Biochemist: A tyrosine on one of the target's helices sits where the nanobody's CDR1 and CDR3 meet. The target is a thioredoxin family protein from Erysipelothrix sp.

Target sequence: MKTLLFPTGKHLVEVPCNTCDATYSLSEVAHRVAQKFENIEYHLLPMDEQLPEIAKAWDVTQVPALVLIDEGEIVGKVHGYQPDEILELYIQAKMKEEIY

Starting nanobody: DVQLVESGGGLVQPGGSLRLSCAASGRTSSIFITGWFRQAPGKEREFVVAITWDGSIKDAVSLEGRFTISRDNAKNTVYLQINSLRPEDTAVYYCASLAKDPDSSPDTEVYSYYWGQGTLVTVSS

The two are predicted to dock like this:
Amino acid sequence: MKTLLFPTGKHLVEVPCNTCDATYSLSEVAHRVAQKFENIEYHLLPMDEQLPEIAKAWDVTQVPALVLIDEGEIVGKVHGYQPDEILELYIQAKMKEEIY
Amino acid sequence: DVQLVESGGGLVQPGGSLRLSCAASGRTSSIFITGWFRQAPGKEREFVVAITWDGSIKDAVSLEGRFTISRDNAKNTVYLQINSLRPEDTAVYYCASLAKDPDSSPDTEVYSYYWGQGTLVTVSS
């Protein structure tokens, strides 16, 4: 699936949930994990009127979600909390990157 | 959905060994990564080791290779071999799997993480 919002580079883009009771924070994990990769950036989408349309366009049906984008291509999506080490492995597999 | 059940925990003496099992049921063909975690009393859950669908392994450097993961696909079971047990290895051990959701889009697949209930390992001093 292609997207125009992040047309180049590698991105971890979080679609947040403002009504969820989160015991574990996907945002904190995704931020920490992105810092381990030299060329991957983390973004948290703002909670504004455009968020529902972005989520629909990306076929994100459950939030919070992390969308993996590589050169404008959605290459993976995860829903909910993921442990740091598991998310690292997922990113390495989907984006063919190594931690530095 | 995927259900995970850990077994094999118990009381062991320092220097001993123990093999834990993580039996998966449900949509087991959707499993992408299975990992072992542990939580000692009063501490946060910590990563031990994981295995990917292609057999790649990541382990926690601080555990000095004493923890070995393996997988039996015919039994839908992942194992954790714990060697040279120390009192600080006392914890509840959890397996957890990242698996593809059943309603994923054909263009992009959504993954969720599923946890077992845990199995207690106690290493006596």

How should I read the predictions?

Structural biologist: Every structure and every effect on binding is computed from a model of the interface, not measured. Numbering is sequential along each chain. That tyrosine is Y90, sharing its helix with E85, I86, E88 and L89. Nearby are a strand carrying K77 and H79 and loops carrying Q62 and P83.

Biochemist: With the starting design as the baseline, take I33->P. This CDR1 isoleucine rests against the target's I86, L89 and Y90.

Structural biologist: It is predicted to be harmless, with no gain, so the baseline stands. Proline keeps L89 and Y90 but lets go of I86. New contacts elsewhere, including binder W53 against Y90, may offset the losses.

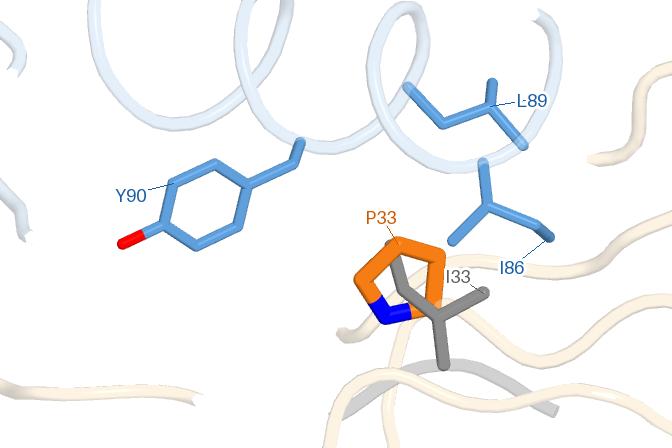
I33->P beside target I86, L89 and Y90, with the old side chain gray, the new one orange and target residues blue. These views use one predicted model apiece and draw its polar contacts as dashes; the discussion ignores those that don't recur across predictions.

Biochemist: In CDR3, Y111 lies against target Y90 and pairs its backbone with K77 and H79. What about Y111->W?

Structural biologist: Predicted affinity is lower. Tryptophan keeps those contacts and adds a hydrogen bond to Y90, so the contacts don't explain the loss.

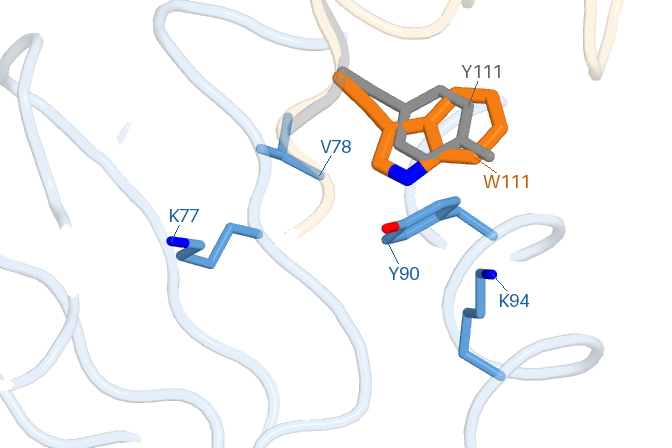
Y111->W with target K77, V78, Y90 and K94.

Biochemist: A50 in CDR2 only grazes target I86 and L89. How does A50->K fare?

Structural biologist: It is a large predicted loss, and the mutant has no reliable placement on the target. A long, charged side chain probably cannot fit beside those hydrophobic residues.

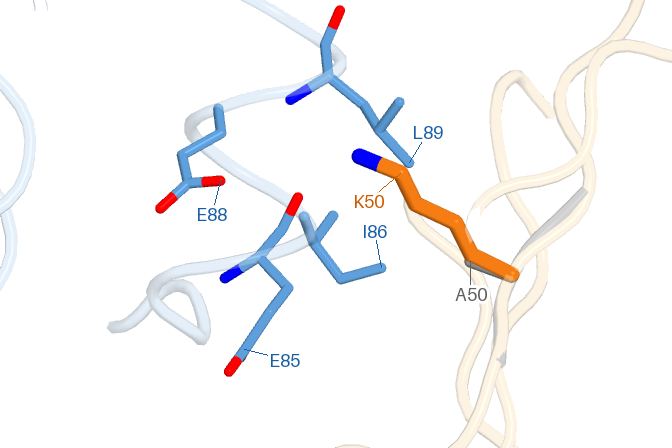
A50->K laid onto the earlier design's pose, with target E85, I86, E88 and L89.

Biochemist: And L98->V, where the CDR3 leucine meets target I86 and Y90?

Structural biologist: That is expected to hurt, and the binding mode becomes uncertain. Valine is also hydrophobic, but may be too short to reach across both residues.

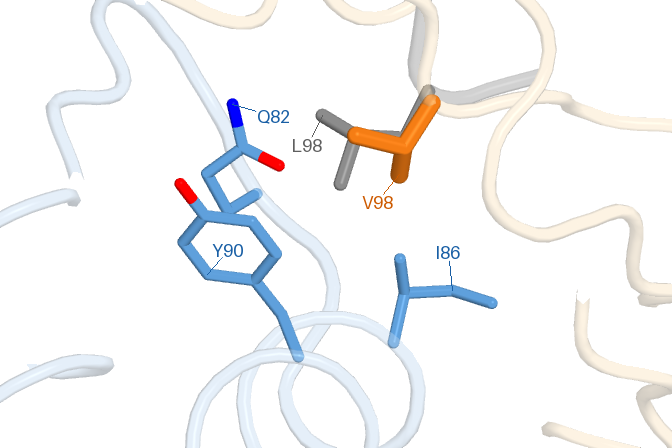
L98->V with target Q82, I86 and Y90.

Biochemist: Return to the isoleucine against target I86, L89 and Y90, with I33->M.

Structural biologist: Predicted affinity is much lower, with no trustworthy pose. Since proline is tolerated, I suspect this spot suits a compact side chain better than a long, flexible one.

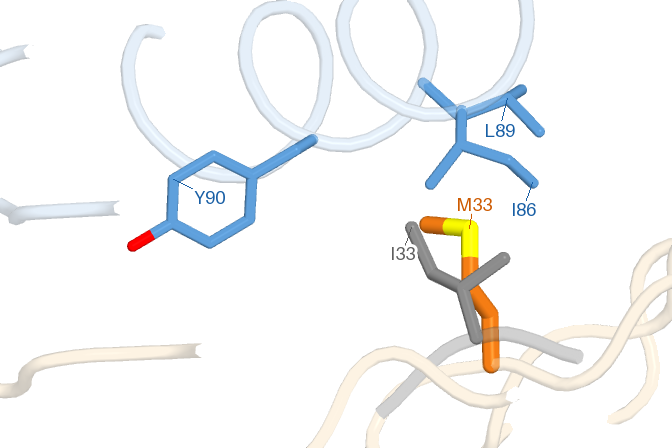
I33->M with target I86, L89 and Y90.

Biochemist: What does Y111->D do to the residue bridging the target's strand and Y90?

Structural biologist: It is predicted to be harmful. Aspartate hydrogen-bonds to Y90 but loses the backbone pairing with H79, while binder L98 and W115 slip off I86 and P83. With both a larger and a smaller replacement losing ground, tyrosine may simply be the right size.

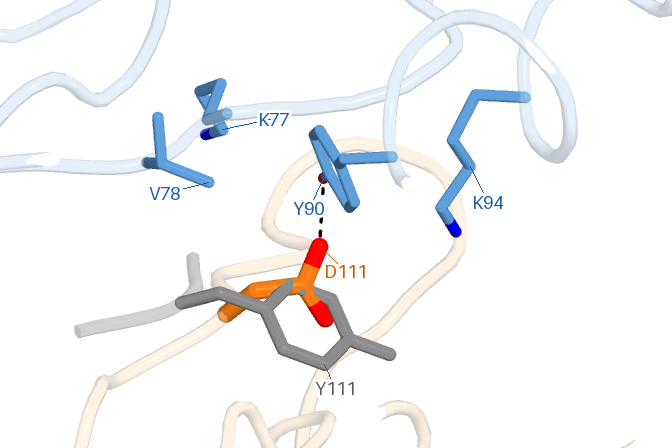
Y111->D with target K77, V78, Y90 and K94.

Biochemist: G35 in CDR1 just brushes target I86. What happens with G35->M?

Structural biologist: It is expected to hurt badly, and no convincing complex emerges. The absence of a side chain at glycine probably leaves room for I86, which methionine would crowd.

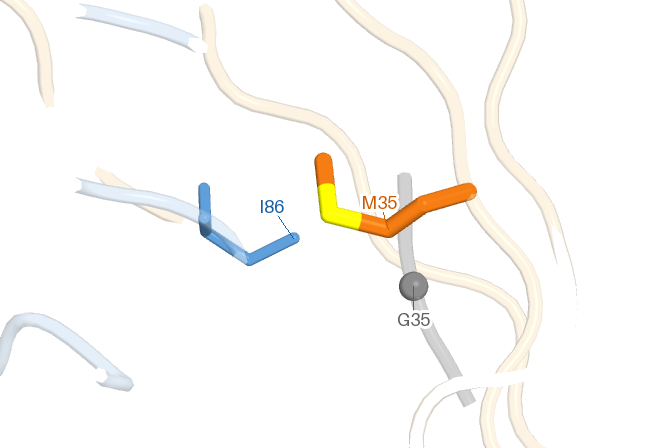
G35->M beside target I86.

Biochemist: T108 in CDR3 touches target M1 and hydrogen-bonds to K77. How about T108->D?

Structural biologist: Predicted affinity is about the same, so it isn't kept. Aspartate forms a salt bridge with K77 but also approaches the target's negative D59. Attraction and repulsion may cancel.

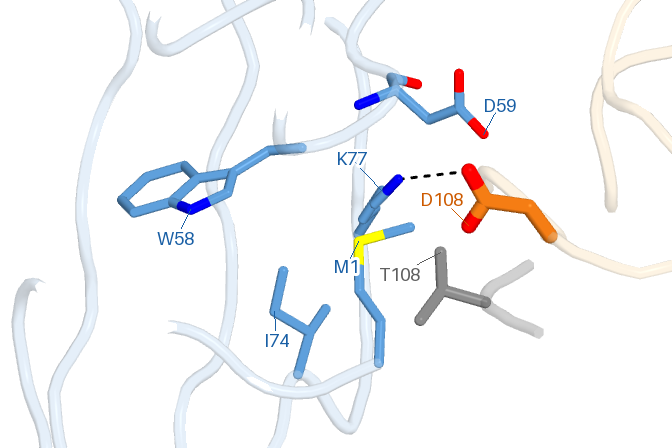
T108->D with target M1, D59 and K77.

Biochemist: Consider I33->W, again at the contact with target I86, L89 and Y90.

Structural biologist: The predicted loss is large, and the nanobody has no dependable pose. A bulky ring system likely overfills the space, consistent with a preference for compact residues.

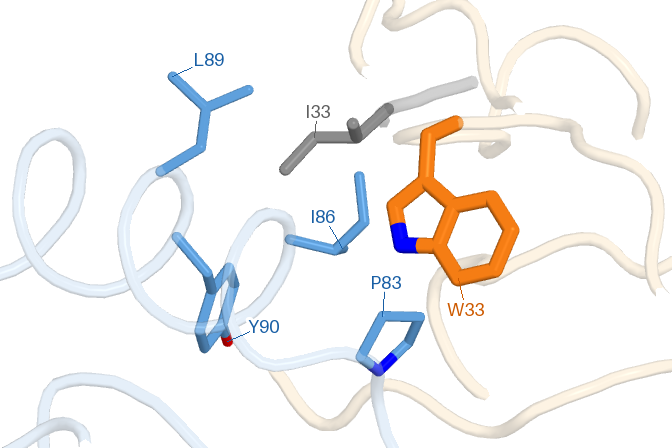
I33->W with target P83, I86, L89 and Y90.

Biochemist: Its neighbor F32 covers target Y90, A93 and K94. What of F32->Y?

Structural biologist: The prediction is essentially unchanged, and phenylalanine stays. Tyrosine still covers Y90 and A93, though not K94. Its hydroxyl seems to add nothing useful.

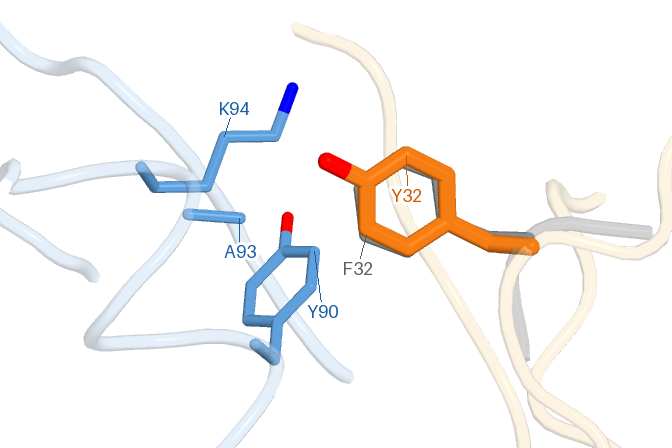
F32->Y with target Y90, A93 and K94.

Biochemist: K58 in CDR2 makes a salt bridge with target E88 and leans on L89. What comes of K58->L?

Structural biologist: It is predicted to be very harmful, leaving the docking uncertain. Leucine could offer L89 a hydrophobic surface but cannot pair with E88, so the charge probably matters.

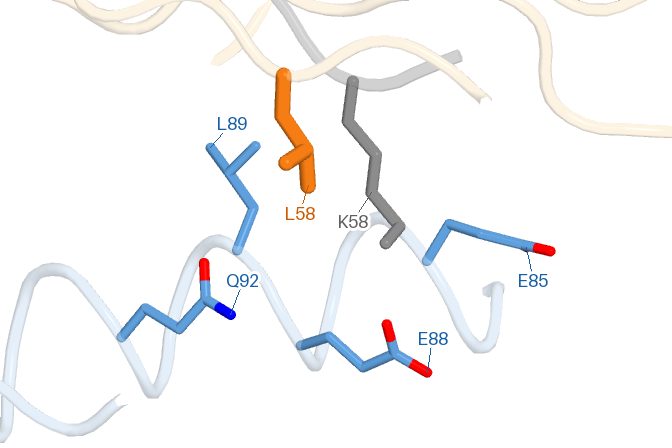
K58->L with target E85, E88, L89 and Q92.

Biochemist: And F32->H, swapping the ring that lies over target Y90, A93 and K94?

Structural biologist: That gives a predicted loss. Histidine holds no consistent contact with the target. Its smaller, more polar ring probably suits this hydrophobic patch poorly.

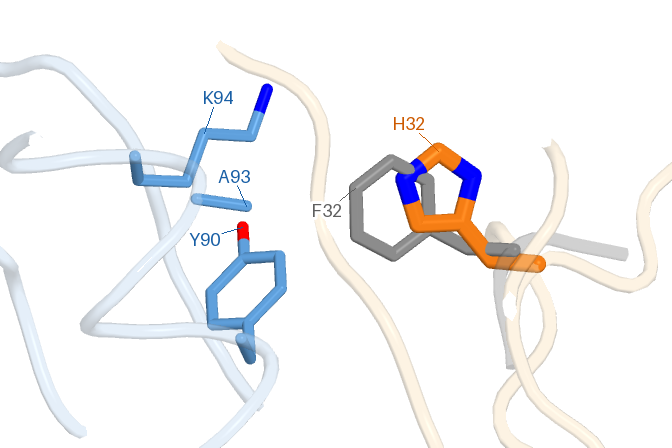
F32->H with target Y90, A93 and K94.

Biochemist: V110 in CDR3 sits against target K77. What about V110->M?

Structural biologist: It is a predicted gain, and this mutant becomes the baseline. Methionine keeps K77 and reaches Q62 and H79, likely filling space that valine leaves open between loop and strand. Binder E109 also gains a salt bridge with K94, but that appears in unhelpful mutants too.

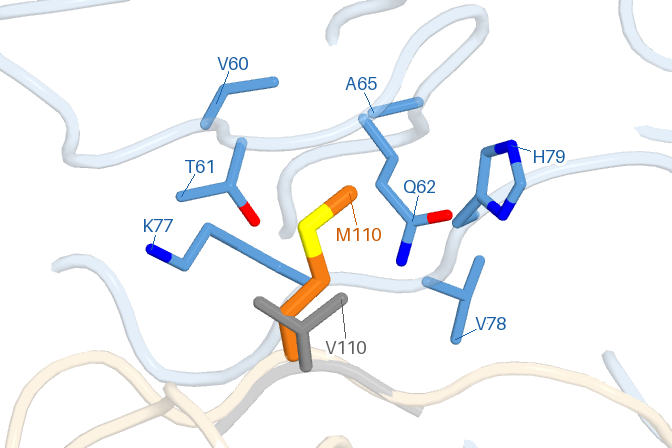
V110->M with target V60, Q62, K77 and H79.

Biochemist: On that baseline, D101 in CDR3 hydrogen-bonds to target Q62. How does D101->T do?

Structural biologist: It is expected to help, and joins M110 in the baseline. Threonine only skims Q62, and binder E109 loses both its backbone bond to K77 and its salt bridge with K94. These contacts don't account for the gain.

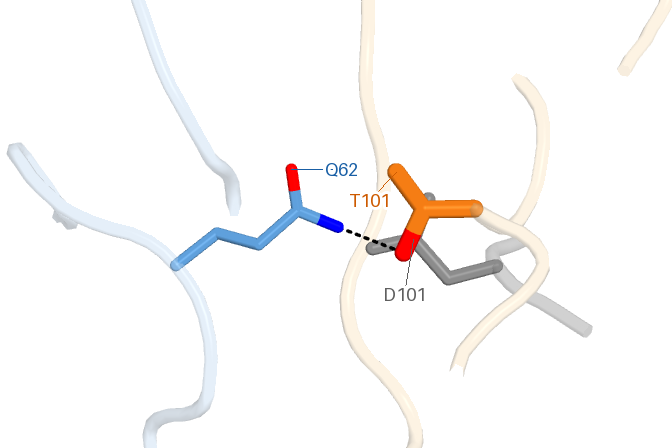
D101->T beside target Q62.

Biochemist: Now F32->L, giving up the aromatic ring over target Y90, A93 and K94.

Structural biologist: It is predicted to be neutral, so the baseline holds. Leucine keeps only Y90, while binder W53 picks up A93. Binder L98 loses I86 and Y111 loses Y90. Taken with tyrosine and histidine, this suggests that hydrophobic surface matters more here than aromaticity.

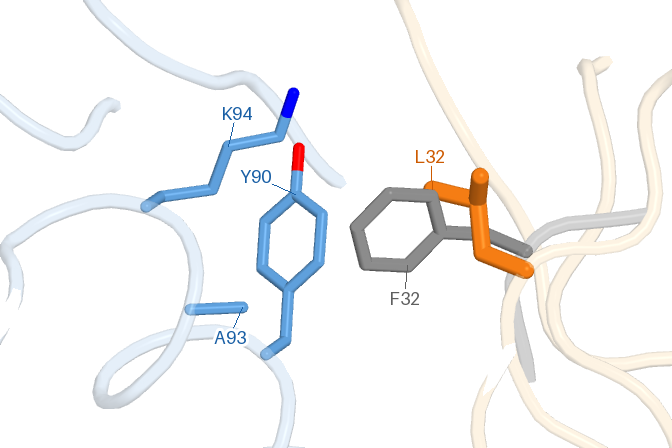
F32->L with target Y90, A93 and K94.

Biochemist: Y113 in CDR3 rests on target P83 and I86. What does Y113->I do?

Structural biologist: Predicted affinity is much higher, and the mutation is kept. Isoleucine retains P83 and I86 and adds Q82. A compact, branched side chain may nestle more closely where the target's loop enters the helix.

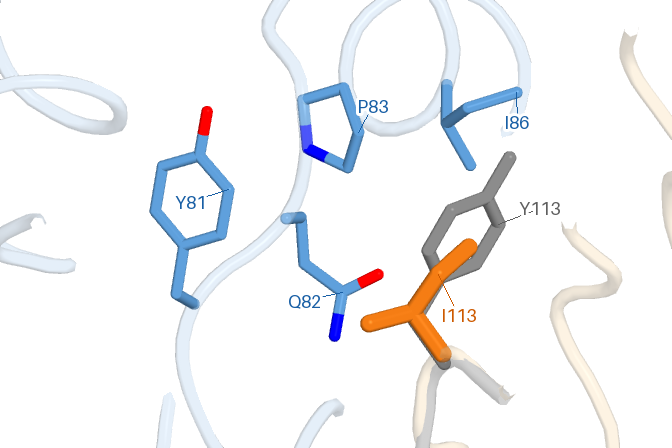
Y113->I with target Y81, Q82, P83 and I86.

Biochemist: Which design comes out best overall?

Structural biologist: The one carrying D101->T/V110->M/Y113->I, all in CDR3. Its predicted binding is far better than that of the starting design, and its interface is modelled with confidence.

Final sequence: DVQLVESGGGLVQPGGSLRLSCAASGRTSSIFITGWFRQAPGKEREFVVAITWDGSIKDAVSLEGRFTISRDNAKNTVYLQINSLRPEDTAVYYCASLAKTPDSSPDTEMYSIYWGQGTLVTVSS

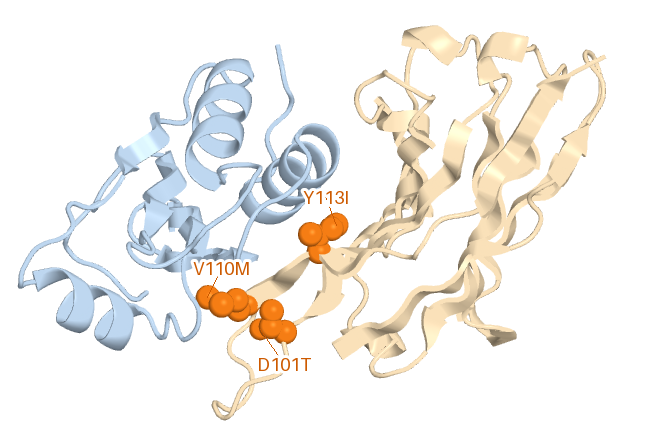
The final complex, with the target pale blue, the binder pale orange and the side chains that differ from the start as orange spheres.

Biochemist: So what does this target want from a binder?

Structural biologist: The predictions favor a closely fitted hydrophobic surface over the target's P83, I86, L89 and Y90. On the binder, that means a compact residue at 33, leucine at 98, isoleucine at 113, and phenylalanine, tyrosine or leucine at 32. Framework residues F37 and W115 help cover P83, though no mutant tests them.

Along the target's strand, they favor Y111 pairing its backbone with K77 and H79, with a long methionine at 110 reaching toward V60 and Q62. Threonine is preferred to aspartate at 101, and it hydrogen-bonds to Q62 in the final model. Binder K58 supplies a positive partner for target E88.

They argue against long or bulky side chains at binder positions 33, 35 and 50, shortening L98, histidine at 32, tryptophan or aspartate at 111, and trading the charge of K58 for leucine. An extra salt bridge or hydrogen bond is not enough by itself to raise predicted affinity.